# Side-chain swaps in a nanobody against a fungal TUDOR domain protein

This site mixes acidic side chains, small hydrophobic patches and exposed backbone, so a binder has to cover nonpolar surface without leaving polar groups stripped of water and unpaired. The target is the hypervirulence associated protein TUDOR domain-containing protein from Marasmiineae, or possibly one domain of it. All structures and binding outcomes here are computed predictions, not measurements.

Target sequence: MSKNSDTETYTGNYQVGDHVEYHPVPGRALNTTEGEIVDVATSKEPVGPGGQKVNASPDDPRYVIRNDNTGKETGYREKHITGRAE

Starting nanobody: QVQLVESGGGLVRTGGSLRLSCAASGSISAFYTSKWYRQAPGLQREWIATIKADGGVTYASSVEGRFTGSRENEETVYLYLNNLEPEDTAVYYCEVWAKGSGRLYWGQGTQVTVSS

Computed backbone of the complex, before any changes:
Amino acid sequence: MSKNSDTETYTGNYQVGDHVEYHPVPGRALNTTEGEIVDVATSKEPVGPGGQKVNASPDDPRYVIRNDNTGKETGYREKHITGRAE
Amino acid sequence: QVQLVESGGGLVRTGGSLRLSCAASGSISAFYTSKWYRQAPGLQREWIATIKADGGVTYASSVEGRFTGSRENEETVYLYLNNLEPEDTAVYYCEVWAKGSGRLYWGQGTQVTVSS
């Protein structure tokens, strides 16, 4: 999937600074946790503490979420996020 | 319509330095996370640096120690390019997440050309 530099191509529902509820592993038990989105990757770039590169795009972004309890920052696809938290 | 504008590119000799700027052409609220990318002819766009809202900066290994990103204020970031080499020749882009709109913005790019 290839995108031009155009503000109209980002289709994710969340922004940096959002506090969100999310599932760390999709399809696992209904464990949810909360965190803050500290970065959004929309290209091939490193995310998270290990610096793992992800193949993100504006249509398939990765949200770097800092967990409220552990402080760990991990990249997630949007499907992991269930909504904004207060 | 608001756009990001990169500036500060140009022609410089090997070993030279440049300061690139990225600023909005109008108000886009506060810059949250800002990133710099570059693209040389025939190559894929390469991530260079992320400047976080809190001021923290991370760098690609290819530029670490030579390039410095900084946040000037809520609507302007810089990338200082030092000890430039011909392989740094590229169009440099900034990408910004705007706090208020939740939107991602890209600039048009600024050309950096490093001659031997």

Numbering runs sequentially along each chain, without an antibody scheme. Residues are the nanobody's unless marked as the target's. Each mutant is compared with the parent sequence, the best design up to that point.

## T33V

T33V, in CDR1, ranks higher and becomes the parent sequence. Valine gives up threonine's hydrogen bond to the backbone of target V38 and only grazes target V16, V38 and D39. Neighboring Y32 gains a hydrogen bond to target E36, which may outweigh the loss.

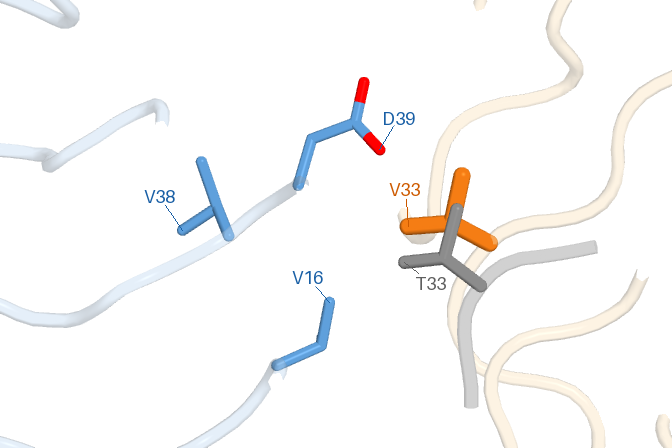
T33V, with the old side chain in gray, the new one in orange and target V16, V38 and D39 in blue. Throughout, dashed lines are the polar contacts of just the one model drawn; the discussion ignores those that don't recur across predictions.

## T58D/W97R/G102R

T58D/W97R/G102R is computed to be favorable, and all three swaps are kept. In CDR3, R97 retains tryptophan's contact with target V16 and trades its other packing for hydrogen bonds to target T42 and the target V40 backbone. Where glycine made only light contact, R102 lies against target Y10, N13 and Q15 and bonds to the backbone of target Y10 and G12. Position 58, in CDR2, has no lasting partner before or after.

The nanobody also shifts, and L104 pairs its backbone with that of target E8. Arginines plausibly suit this acidic surface, but no single swap can take the credit.

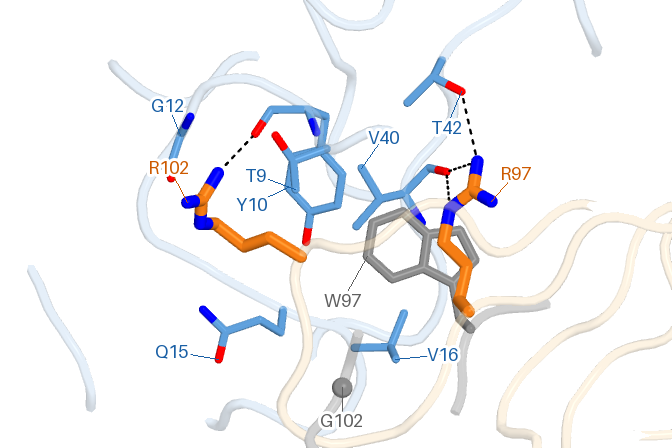
W97R and G102R with target T9, Y10, G12, Q15, V16, V40 and T42.

## R102Y

R102Y ranks far lower and is dropped. Arginine's bonds to the backbone of target Y10 and G12 vanish, and in a shifted pose tyrosine rests against target R66. This suggests that arginine helps hold CDR3 in register.

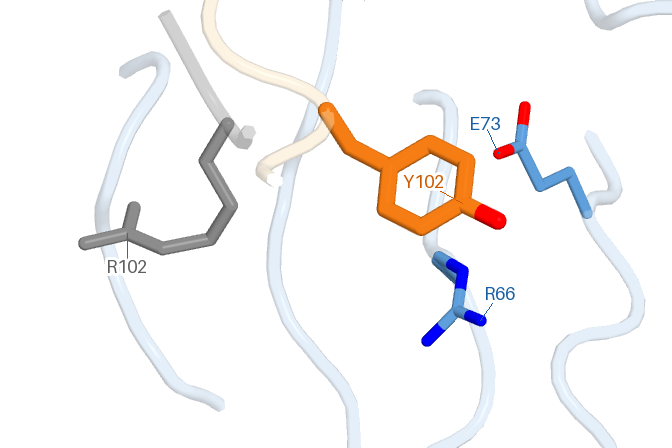
R102Y with target R66 and E73, the old binder overlaid on the new pose.

## A53R

By the model, the CDR2 mutant A53R is more likely to bind, and it becomes the parent sequence. Neither side chain holds a contact with the target, though framework Y37 now packs against target S43. Long-range attraction to the acidic surface may help, but the contacts offer no direct explanation.

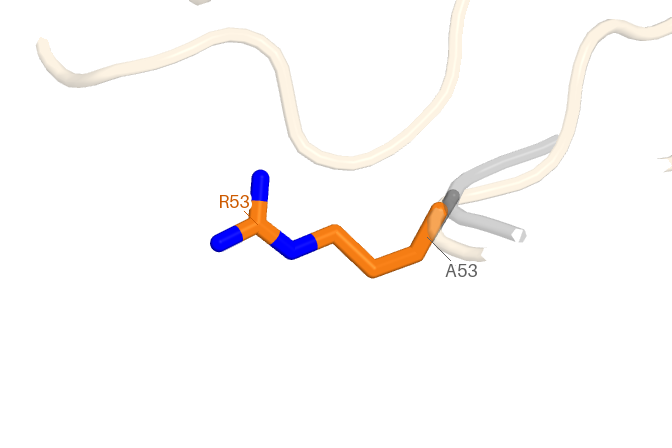
A53R, with no target residue near enough to draw.

## G100R

G100R, in CDR3, is computed to be strongly unfavorable, so glycine stays. Glycine skims target Q15 and V16, whereas the arginine mutant cannot be placed reliably on the target. The loop may need a small or flexible residue here.

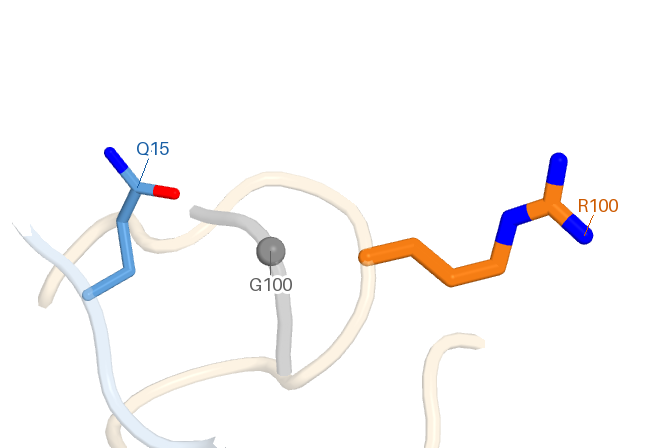
G100R near target Q15, the mutant overlaid on the earlier pose.

## K35R/K52Y/G100N

K35R/K52Y/G100N ranks much lower and is set aside. In CDR1, R35 keeps the salt bridges to target D39 and E45 but lacks lysine's bond to the target V40 backbone. In CDR2, Y52 exchanges a salt bridge with target E73 for a faint touch on target G48. N100 contacts as little as glycine does. Either lost polar interaction could contribute.

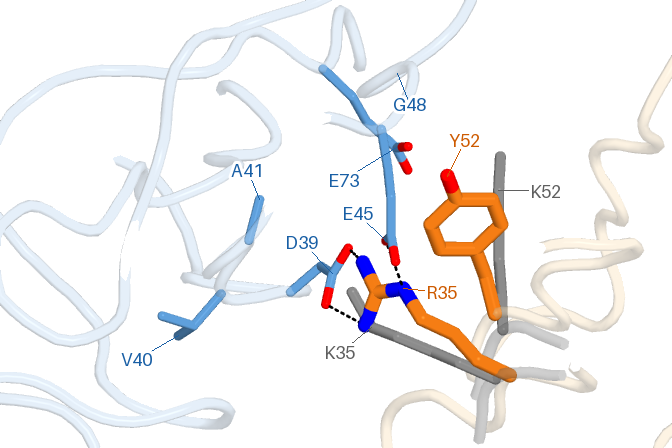
K35R and K52Y with target D39, V40, E45, G48 and E73.

## K52T

With K52T the nanobody is less likely to bind, by the model, and lysine is retained. Short, neutral threonine cannot replace the salt bridge to target E73, which probably accounts for some of the cost. K35 also loses its bond to the target V40 backbone.

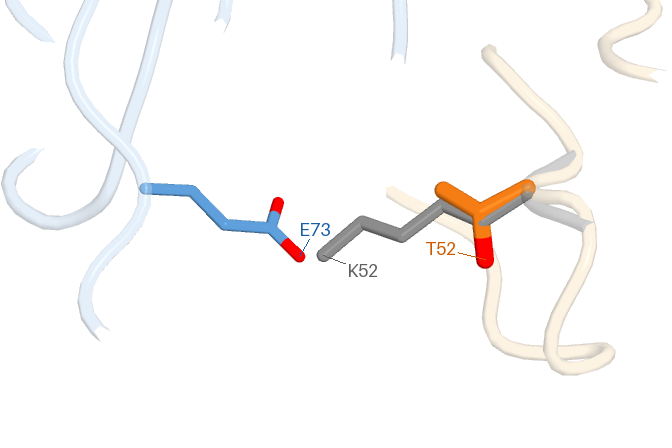
K52T beside target E73.

## L104A

The CDR3 swap L104A ranks lower and is not kept. Backbone pairing with target E8 survives, but alanine loses leucine's packing against target E8, T9, Y10, T42 and P58. New backbone bonds elsewhere apparently do not compensate for the missing bulk.

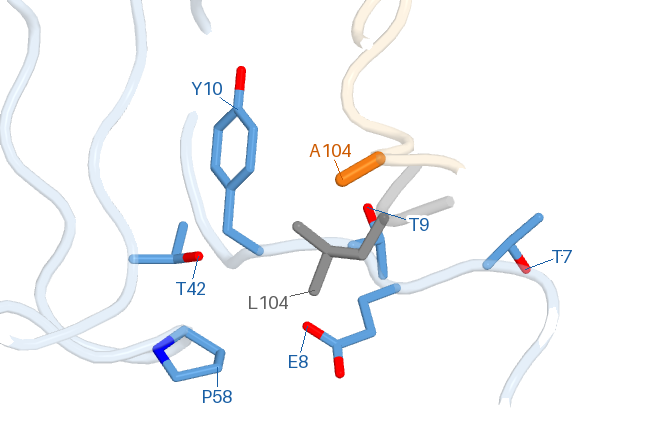
L104A with target E8, T9, Y10, T42 and P58.

## R103P

R103P, also in CDR3, is computed to be highly unfavorable and is discarded. Arginine only brushes target E8 and T9, while proline settles against target Y10. However, K35 and Y37 lose their hydrogen bonds to target V40 and S43, so proline's constrained backbone may disturb the wider interface.

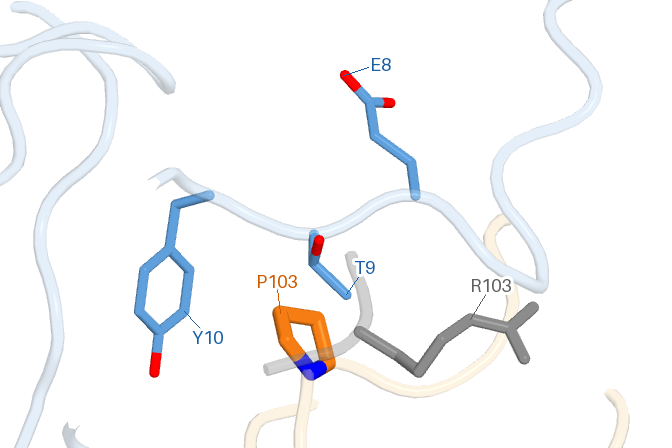
R103P with target E8, T9 and Y10.

## Y32G

Y32G, in CDR1, ranks far lower, leaving the parent sequence unchanged. Tyrosine covers target V16, G17 and V38 and hydrogen-bonds to target E36. Glycine does neither, and probably leaves this nonpolar patch exposed.

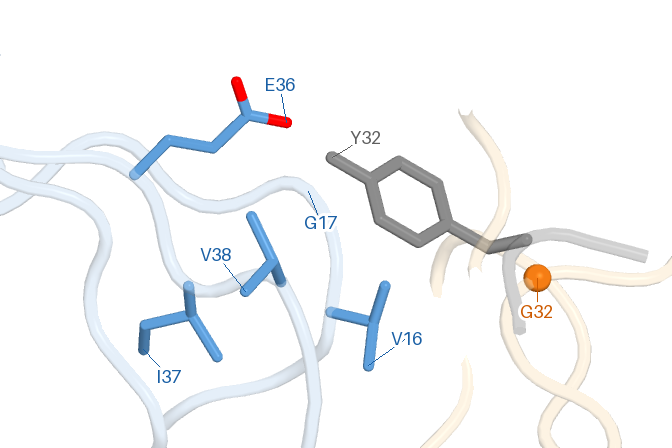
Y32G with target V16, G17, E36 and V38.

## Y32N/G100S/S101T

The model makes Y32N/G100S/S101T much less likely to bind, and it is dropped. Of tyrosine's partners, N32 keeps only target V16. S100 adds a backbone bond to that valine, and T101, like serine, skims target Y10 and Q15. The missing ring is a likely cause, though it is not isolated here.

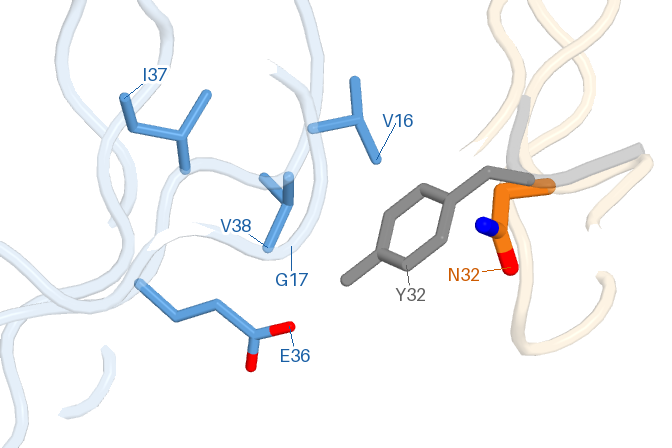
Y32N with target V16, G17, E36 and V38.

## Y32K

Y32K is computed to be very unfavorable, so tyrosine stays. Lysine reaches target V16 but gives up target G17 and V38 and forms no salt bridge with target E36. A flexible cation seems a poor substitute for a flat ring.

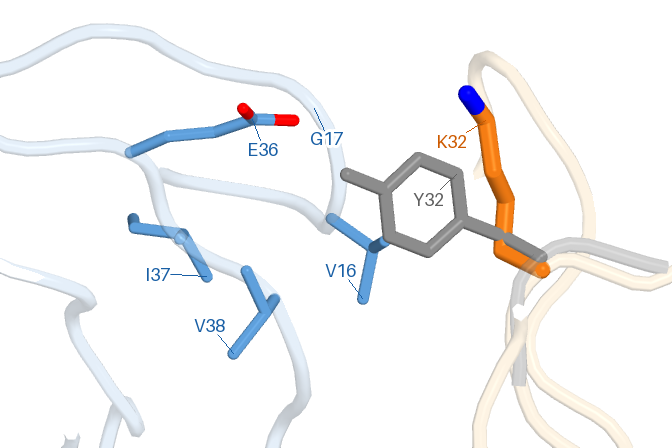
Y32K with target V16, G17, E36 and V38.

## L104N

L104N ranks much lower and is set aside. Asparagine preserves the backbone bond to target E8 but none of leucine's packing. Because the two are similar in size, nonpolar character appears to matter here.

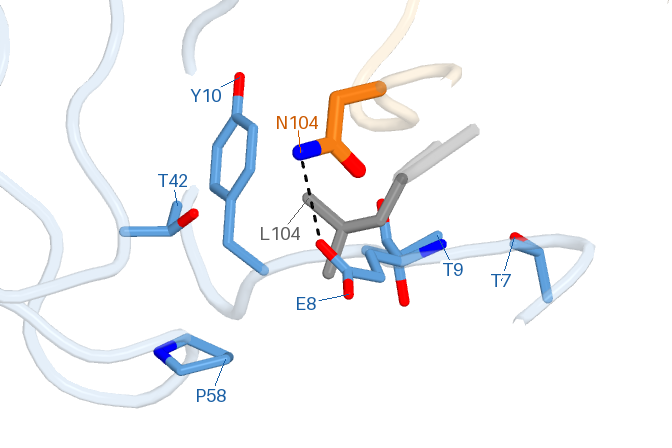
L104N with target E8, T9, Y10, T42 and P58.

## Y32F/R97G/G100H

Y32F/R97G/G100H is far less likely to bind, by the model, and is not carried forward. F32 keeps the ring packing but has no hydroxyl for target E36, and G97 loses the hydrogen bonds to target V40 and T42. H100 gains bonds to target V16 and D18, while the nanobody's E95 comes near the like-charged target E8. The cost cannot be assigned to one swap.

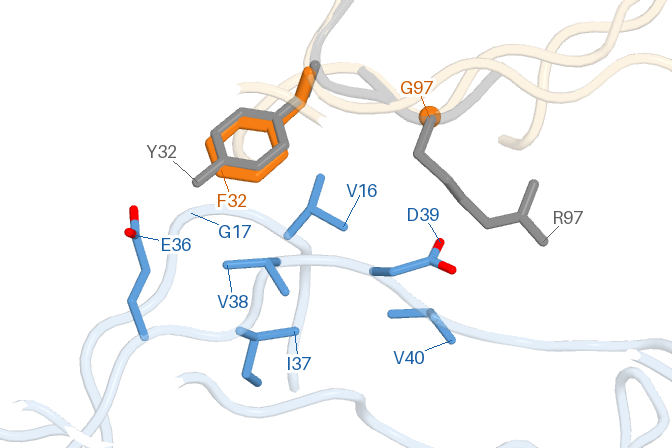
Y32F and R97G with target V16, G17, E36, V38 and V40.

## R102W

R102W ranks far lower, and arginine remains. Tryptophan keeps the backbone pairing with target Y10, lies against target Y10, N13 and Q15, and bonds to the target G12 backbone. It loses contact with target T9 and arginine's additional bond to target Y10. These modest changes hardly explain the drop, so the lost charge may matter.

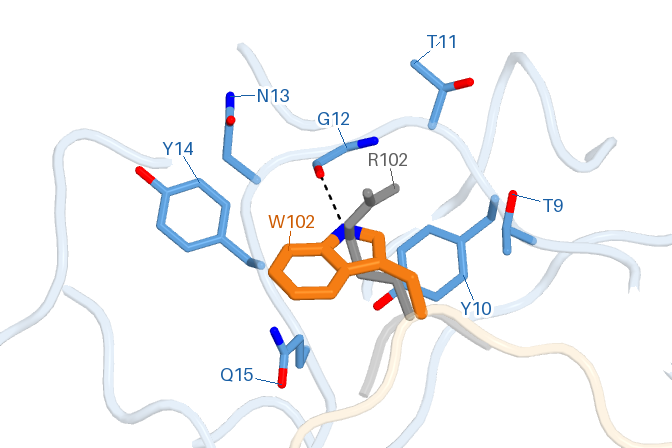
R102W with target T9, Y10, G12, N13 and Q15.

## K35H

K35H is computed to be strongly unfavorable and is discarded. Lysine bridges target D39 and E45 and bonds to the target V40 backbone, while the histidine mutant has no dependable predicted placement. Histidine is shorter and mostly neutral, which probably leaves those acids unpaired.

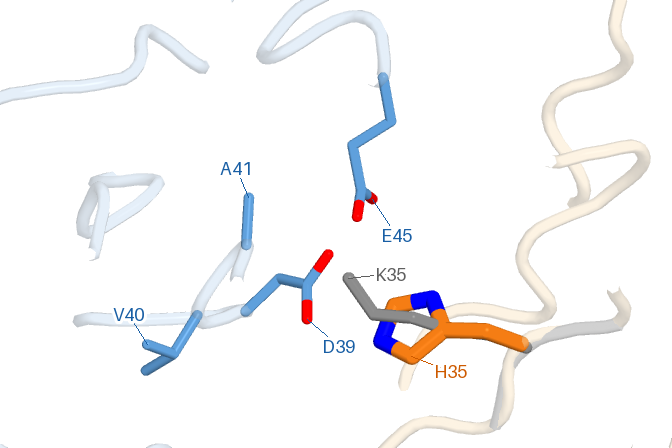
K35H with target D39, V40, A41 and E45, the mutant overlaid on the earlier pose.

## L104E

L104E ranks much lower, so leucine stays. Glutamate keeps only the contact with target T9 and loses even the backbone bond to target E8. A carboxylate is probably costly to bury here and may repel that acidic neighbor.

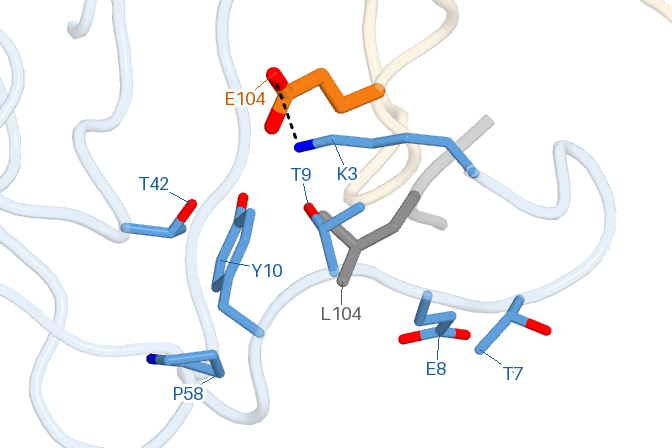
L104E with target E8, T9, Y10, T42 and P58.

## T33V/A53R/T58D/W97R/G102R

The best design overall carries these five swaps. It ranks far higher than the starting nanobody, and its interface is predicted with moderate confidence.

Final sequence: QVQLVESGGGLVRTGGSLRLSCAASGSISAFYVSKWYRQAPGLQREWIATIKRDGGVDYASSVEGRFTGSRENEETVYLYLNNLEPEDTAVYYCEVRAKGSRRLYWGQGTQVTVSS

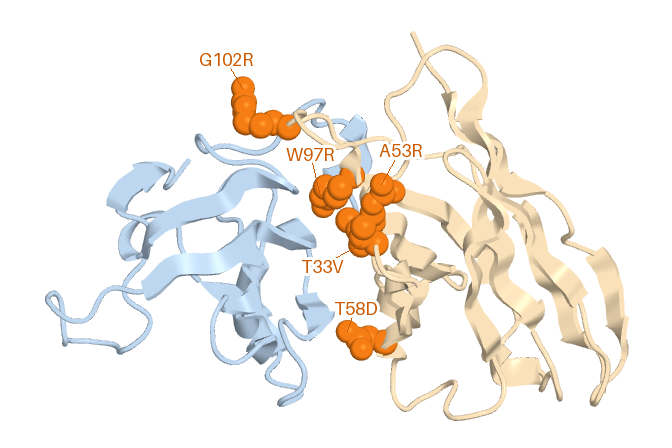
The final complex, with the target pale blue, the nanobody pale orange and the swapped side chains as orange spheres.

## What this target wants

The predictions favor well-placed positive side chains: lysine at 35 for target D39 and E45, lysine at 52 for target E73, and arginine at 102 along the backbone of target Y10. Arginine at 97 donates hydrogen bonds to target V40 and T42, though it is never tested alone, and arginine at 53 is favored without a steady contact.

For packing, they favor tyrosine at 32 over target V16, G17 and V38, valine at 33, and leucine at 104 against target Y10 and P58. Framework Y37 and W47, never varied, complete the interface around target S43, E45 and P46.

Positive charge does not help everywhere, since lysine at 32 and arginine at 100 both rank far lower. The predictions also argue against removing the ring at 32, histidine at 35, threonine at 52, aromatics at 102, proline at 103, and small or polar side chains at 104.